# A nanobody against the helices and acidic loop of an ANTAR domain protein

A binder at this site had to satisfy two kinds of surface at once. One was helical, with aromatic and aliphatic side chains beside an arginine. The other was a loop rich in aspartate, whose carboxylates and backbone groups could readily pair with water instead. The target was an ANTAR domain-containing protein from an unclassified Terrabacter, and the binder was a nanobody. Binding was never measured: all structures and effects described here were computed predictions.

Target sequence: MPERAVELATAFAAHAAATIATARKVEQLELAMVTRQEIGQAVGILMERHGLTAESAFTYLRRLSQNGNVKLRDLAEELRLTGRLPDDDRGPECPTASDRAEPGRE

Starting nanobody: QVQLVESGGGLVQAGGSLRLSCAASESISSFKNIGWFRQAPGPEREFVATIIIEDDETYYRNSVKGRFTISRDNAKNTVYLQMNNMKPEDTAVYYCAAGKKYYPFSPDSQDYWGQGTQVTVSS

Residues were numbered sequentially along each chain, without an antibody numbering scheme. At the start, the nanobody's CDR2 loop surrounded the target's Arg63, while CDR3 reached from the target's His50 and Tyr60 to the acidic loop. Each variant was made from, and compared with, the best design so far, called the reference.

## The helical face and its borders

The first variant combined E54S, Y59H and F105A, and its complex was predicted to be far looser than the starting one. No reliable pose emerged. In the binder, Glu54 had formed a salt bridge with the target's Arg63, Tyr59 had lain against Ser56, Thr59 and Tyr60, and Phe105 against His50, Leu52 and Tyr60. A charge and much aromatic surface disappeared together, so the blame could not be divided.

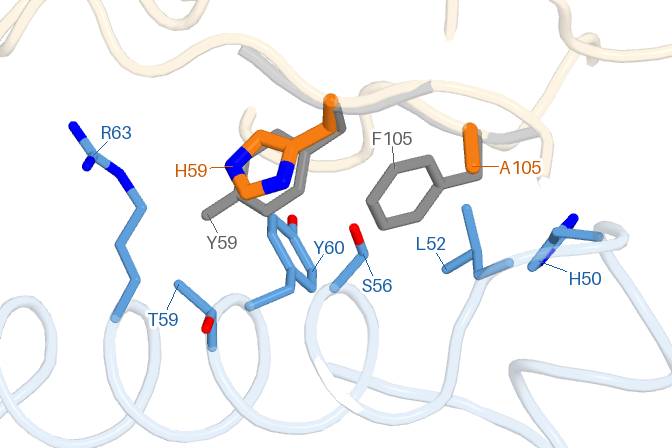
Y59H and F105A laid onto the earlier pose near target His50, Leu52, Ser56 and Tyr60, with old side chains gray, new ones orange and target residues blue. These views use one predicted model apiece and draw its polar contacts as dashes; the text counts only contacts that most of the models share.

The I52F variant, modelled with the target, seemed a stronger binder and became the reference. Like the isoleucine, this CDR2 phenylalanine rested against the target's Arg63, but a flat ring may suit an arginine better than a branched chain does. Elsewhere, binder Glu57 gained contact with target Thr59, the backbone of binder Tyr60 hydrogen-bonded to target Ser56, and binder Lys101 formed a salt bridge with target Asp89.

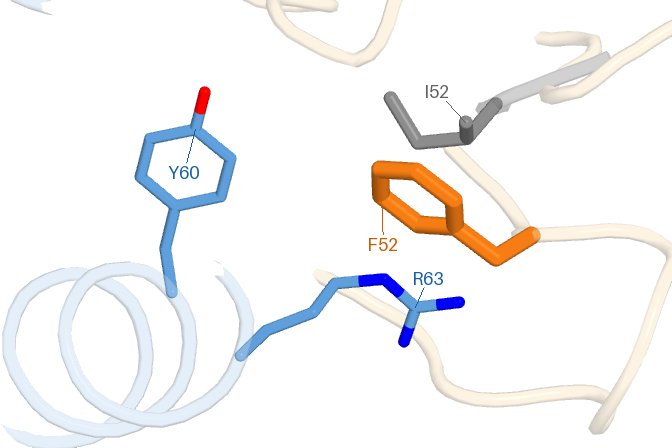
I52F beside target Tyr60 and Arg63.

A variant with Y59G and D108F was expected to bind far less avidly than the reference. It had no dependable pose. Glycine removed the ring that had covered the target's Ser56, Thr59 and Tyr60, while phenylalanine put a hydrophobe where a CDR3 aspartate had only grazed the target's Asp89, Arg90 and Gly91. Either could have been costly.

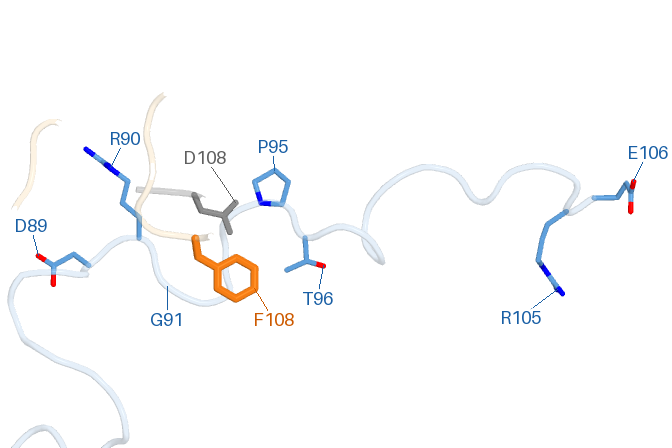
D108F near target Asp89, Arg90 and Gly91.

For Y59G with P104I and D108Y, the prediction was a large reduction in binding. Again the complex could not be placed with confidence. Besides losing Tyr59 and gaining a ring at 108, the binder gave up Pro104, which had touched the target's Tyr60 and probably stiffened CDR3. The shared Y59G was a suspect, though never tested alone.

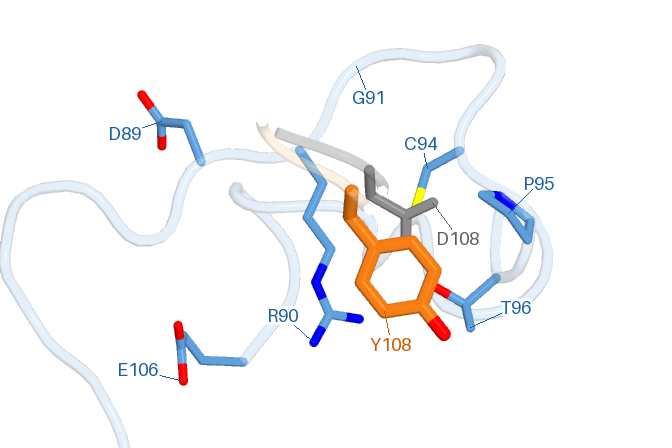
D108Y near target Asp89, Arg90, Gly91 and Cys94.

According to the model, F52I, D56G and K101G together decreased binding. The restored isoleucine still met the target's Arg63, and binder position 56 had no lasting contact before or after. Gly101 gave up the lysine's salt bridge to target Asp89 and barely reached Asp87. The binder's Glu54 salt bridge also vanished, as did the contacts to target Thr59 and Ser56 that had arrived with Phe52, suggesting that the reversion contributed.

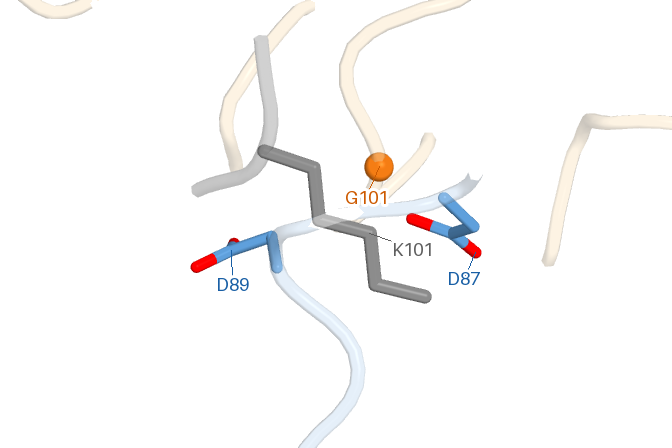
K101G beside target Asp87 and Asp89.

The combination of E57W, F105T and S106W appeared to compromise predicted binding severely. No trustworthy pose remained. Binder Glu57 had paired with the target's Arg63, Phe105 had covered His50, Leu52 and Tyr60, and Ser106 had touched Arg90. Tryptophan could not replace the charge, nor threonine the ring's breadth, and the bulk at 106 may have added crowding.

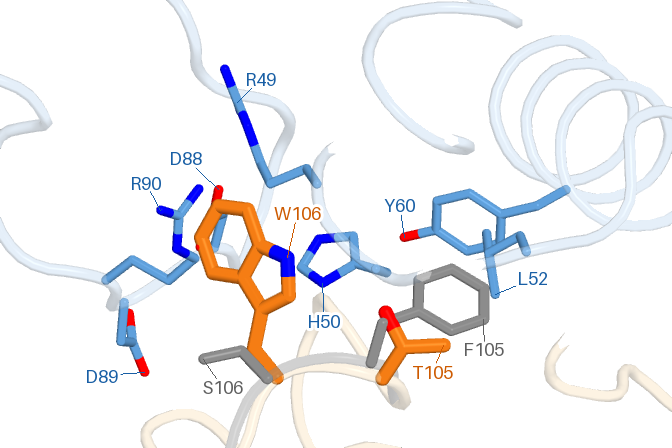
S106W and F105T laid onto the earlier pose near target His50, Leu52, Tyr60 and Arg90.

## The acidic loop and neighbouring contacts

With E54D, Y102T and D108S, the complex was predicted to be tighter, and this variant became the reference. The shorter Asp54 kept the salt bridge to the target's Arg63. In CDR3, Thr102 retained a backbone hydrogen bond to target Tyr60 and bonded to Asp87 through its side chain. Ser108 reached the backbone of target Asp89, which the aspartate had scarcely touched, although binder Ser106 lost contact with Arg90. Small hydroxyl groups plausibly suited the acidic loop, but no single mutation could be credited.

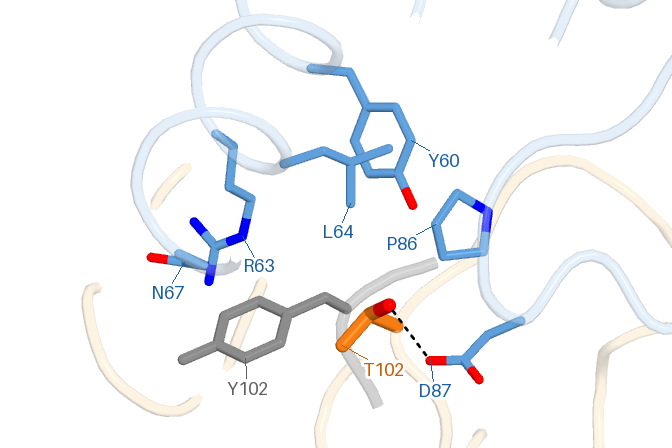
Y102T among target Tyr60, Leu64, Pro86 and Asp87.

Modelled in complex, a variant with K101N and S106D seemed no different in strength, and the reference stood. Asn101 lost the lysine's contacts with target Asp87 and Asp89. Asp106 lost the serine's hydrogen bond to target Asp88 and only brushed His50. The backbone of binder Tyr60 gained a bond to target Thr53, while two other CDR3 contacts lapsed. The lysine's salt bridge thus looked dispensable, perhaps because exposed ion pairs compete with water.

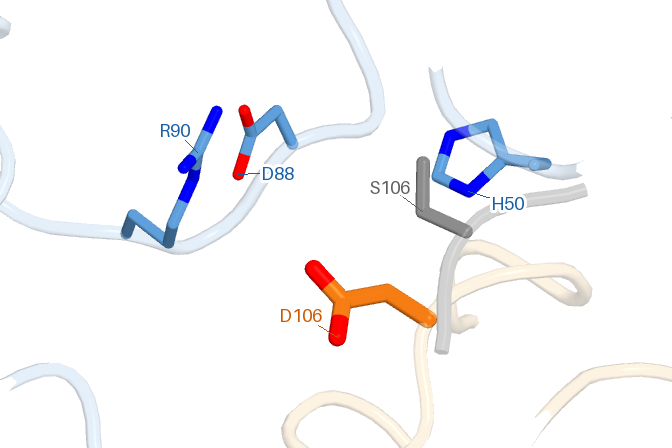
S106D near target His50, Asp88 and Arg90.

The variant carrying Y59E and S106T was predicted to bind much less avidly. Its pose was unresolved. Glutamate replaced the binder's ring on target Ser56, Thr59 and Tyr60 with a charge that is costly to bury, and threonine added a methyl group to a serine that had bonded to target Asp88. The first change seemed the likelier cause, being the more drastic.

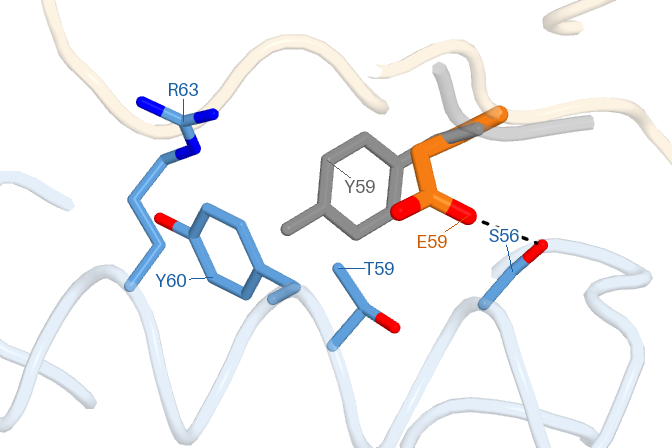
Y59E beside target Ser56, Thr59, Tyr60 and Arg63.

For K100L with K101G, the prediction was enhanced binding, and both mutations entered the reference. Lys100 had made no steady contact, and its replacement merely grazed the target's Arg90. Gly101 surrendered the salt bridge to target Asp89. The gains lay nearby: binder Thr102 bonded to the backbone of target Pro86, and Ser108 to the backbones of Asp88 and Arg90, though Ser109 lost its bond to Asp89. Glycine may have let CDR3 settle against the loop. K101G had also appeared in a weaker variant, which showed how poorly a combination reports on its individual members.

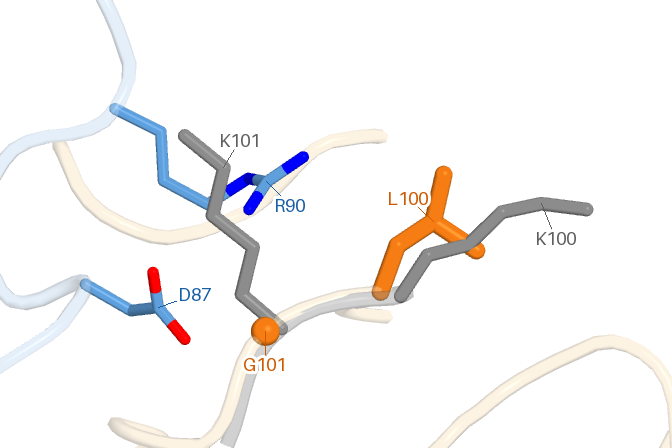
K101G and K100L near target Asp87 and Arg90, with the old binder laid onto the new pose.

In the model, Y103R with S108N decreased binding. Binder Tyr103 had hydrogen-bonded to the target's His50 and touched Tyr60, Leu85, Asp87 and Asp88, spanning helix and loop. Arginine kept Leu85 and Asp88 and bonded to the Pro86 backbone, but abandoned His50 and Tyr60. Asn108 kept none of the serine's contacts, the pose shifted, and binder Thr102 switched its bonds from target Pro86 and Asp87 to Asp88. A positive charge near the acidic loop apparently did not offset these losses.

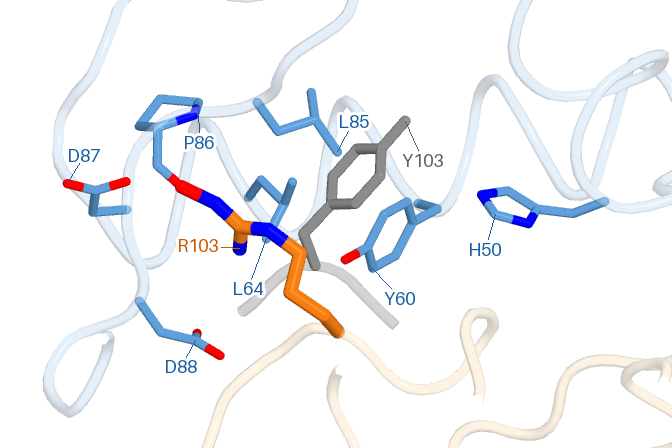
Y103R among target His50, Tyr60, Leu85, Pro86 and Asp88.

Restoring three original residues through D54E, T102Y and S108D appeared to weaken the modelled binding greatly. Glu54 still paired with the target's Arg63. Tyr102 kept its backbone bonds to target Tyr60 and Asp87 but lacked the threonine's side-chain bonds, and Asp108 lost hold of the loop, possibly repelled by its aspartates. The binder shifted, gaining helical contacts while shedding others at target Leu85 and Asp88. The contacts pointed to the CDR3 mutations more than to position 54.

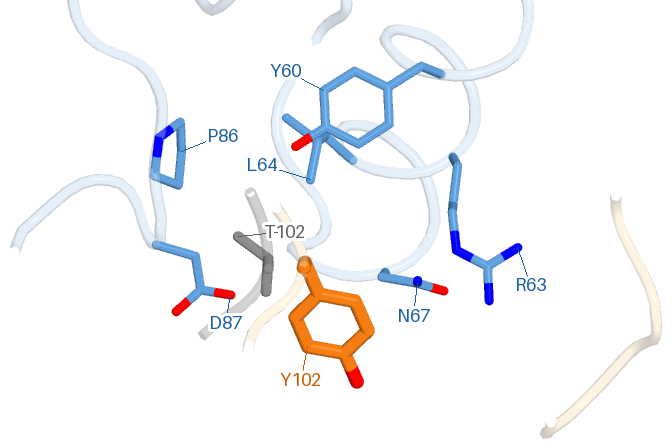
T102Y among target Tyr60, Leu64, Pro86 and Asp87.

The complex bearing G101S alone was predicted to be looser than the reference. Serine pressed against the target's Asp87, which glycine had hardly touched, yet the binder lost the Thr102 bond to target Pro86 and the Ser108 bonds to Asp88 and Arg90. These were the very bonds gained with K100L and K101G. Even a small side chain at 101 apparently disturbed the fit, through its bulk or its narrower range of backbone angles.

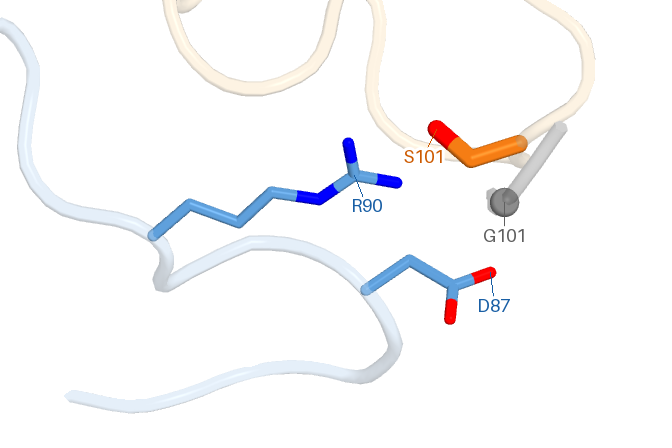
G101S beside target Asp87 and Arg90.

## Across the helices and the loop

The variant with Y59M and T102S, modelled with the target, seemed a much weaker binder. Methionine still touched the target's Ser56, Thr59 and Tyr60, but the pose shifted. Ser102 exchanged the threonine's bonds to target Tyr60, Pro86 and Asp87 for one to Asn67, and binder Tyr103 no longer lay against His50, Leu85 or Asp88. New contacts from binder Glu57 to target Thr59 and Arg62 did not compensate. The rigid ring and the branched threonine may each have helped hold the binder in register.

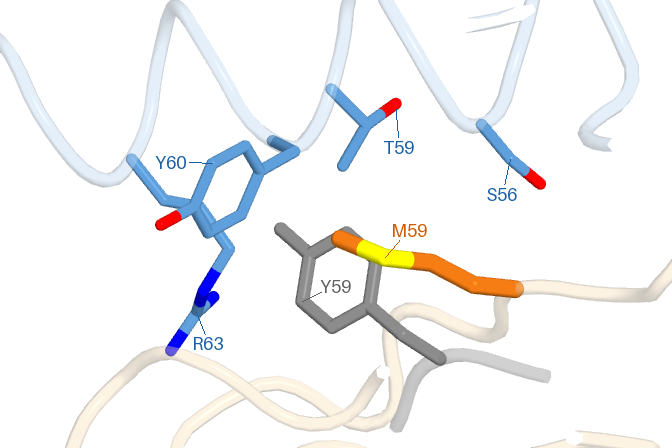
Y59M beside target Ser56, Thr59, Tyr60 and Arg63.

A variant combining F52L, S106L and S108I was expected to bind far less avidly. No convincing pose was found. Leucine removed the binder's ring from target Arg63, and two hydrophobes replaced serines facing polar groups. Ser106 had only skimmed the target, but Ser108 had bonded to the Asp88 backbone through a hydroxyl that isoleucine lacks.

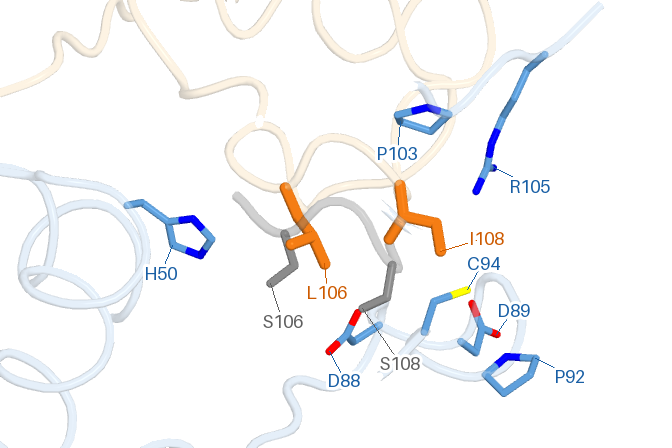
S108I and S106L near target His50, Asp88, Asp89 and Cys94.

For T102D with P107V, the prediction was essentially unchanged binding, so neither was kept. Binder position 107 had no regular contact in either form. Asp102 preserved the backbone bonds to target Tyr60 and Asp87, but lost the threonine's side-chain bonds and brought a like charge close to Asp87. The contacts did not explain this tolerance, although it suggested that the threonine hydroxyl was not essential.

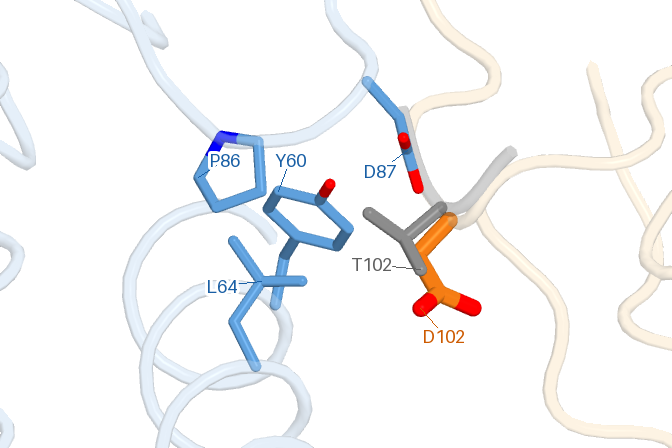
T102D among target Tyr60, Leu64, Pro86 and Asp87.

According to the model, F52G with F105Y sharply decreased binding. The complex had no reliable pose. Glycine stripped away the binder's ring at target Arg63, while tyrosine added a hydroxyl to the ring lying among target His50, Leu52 and Tyr60. Lost packing or a poorly accommodated polar group could have been responsible.

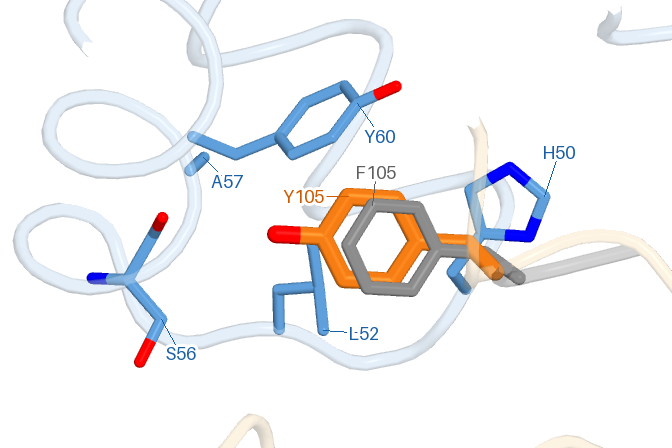
F105Y laid onto the earlier pose near target His50, Leu52, Ser56 and Tyr60.

## The interface as a whole

The best design carried I52F, E54D, K100L, K101G, Y102T and D108S. It had a confidently modelled interface and was predicted to bind far better than the starting nanobody.

Final nanobody: QVQLVESGGGLVQAGGSLRLSCAASESISSFKNIGWFRQAPGPEREFVATIFIDDDETYYRNSVKGRFTISRDNAKNTVYLQMNNMKPEDTAVYYCAAGLGTYPFSPSSQDYWGQGTQVTVSS

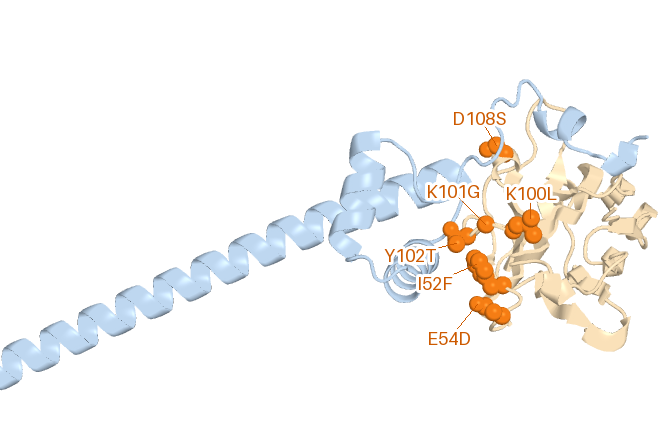
The final complex, with the target pale blue, the binder pale orange and side chains that differ from the start as orange spheres.

On the helical face, the predictions favored a phenylalanine at binder position 52 and carboxylates at 54, 55 and 57 around the target's Arg63. They also favored keeping binder Tyr59, Tyr103, Pro104 and Phe105 around the target's Tyr60, with Tyr103 and Phe105 reaching His50. Every variant altering one of these four fared worse, though always alongside other mutations. Framework residues Phe47, Arg61 and Asn62, never varied, met the target from His50 to Leu52.

At the acidic loop, the predictions favored a close fit with hydrogen bonds to the target's backbone over added positive charge. That meant glycine at binder position 101, a compact polar residue such as threonine at 102 with its backbone bonds intact, and serine at 108, while binder Asp111 paired with target Arg90. The changes to avoid were the loss of aromatic rings on the helical face, a side chain in place of Gly101, and bulky, hydrophobic or acidic residues at 108.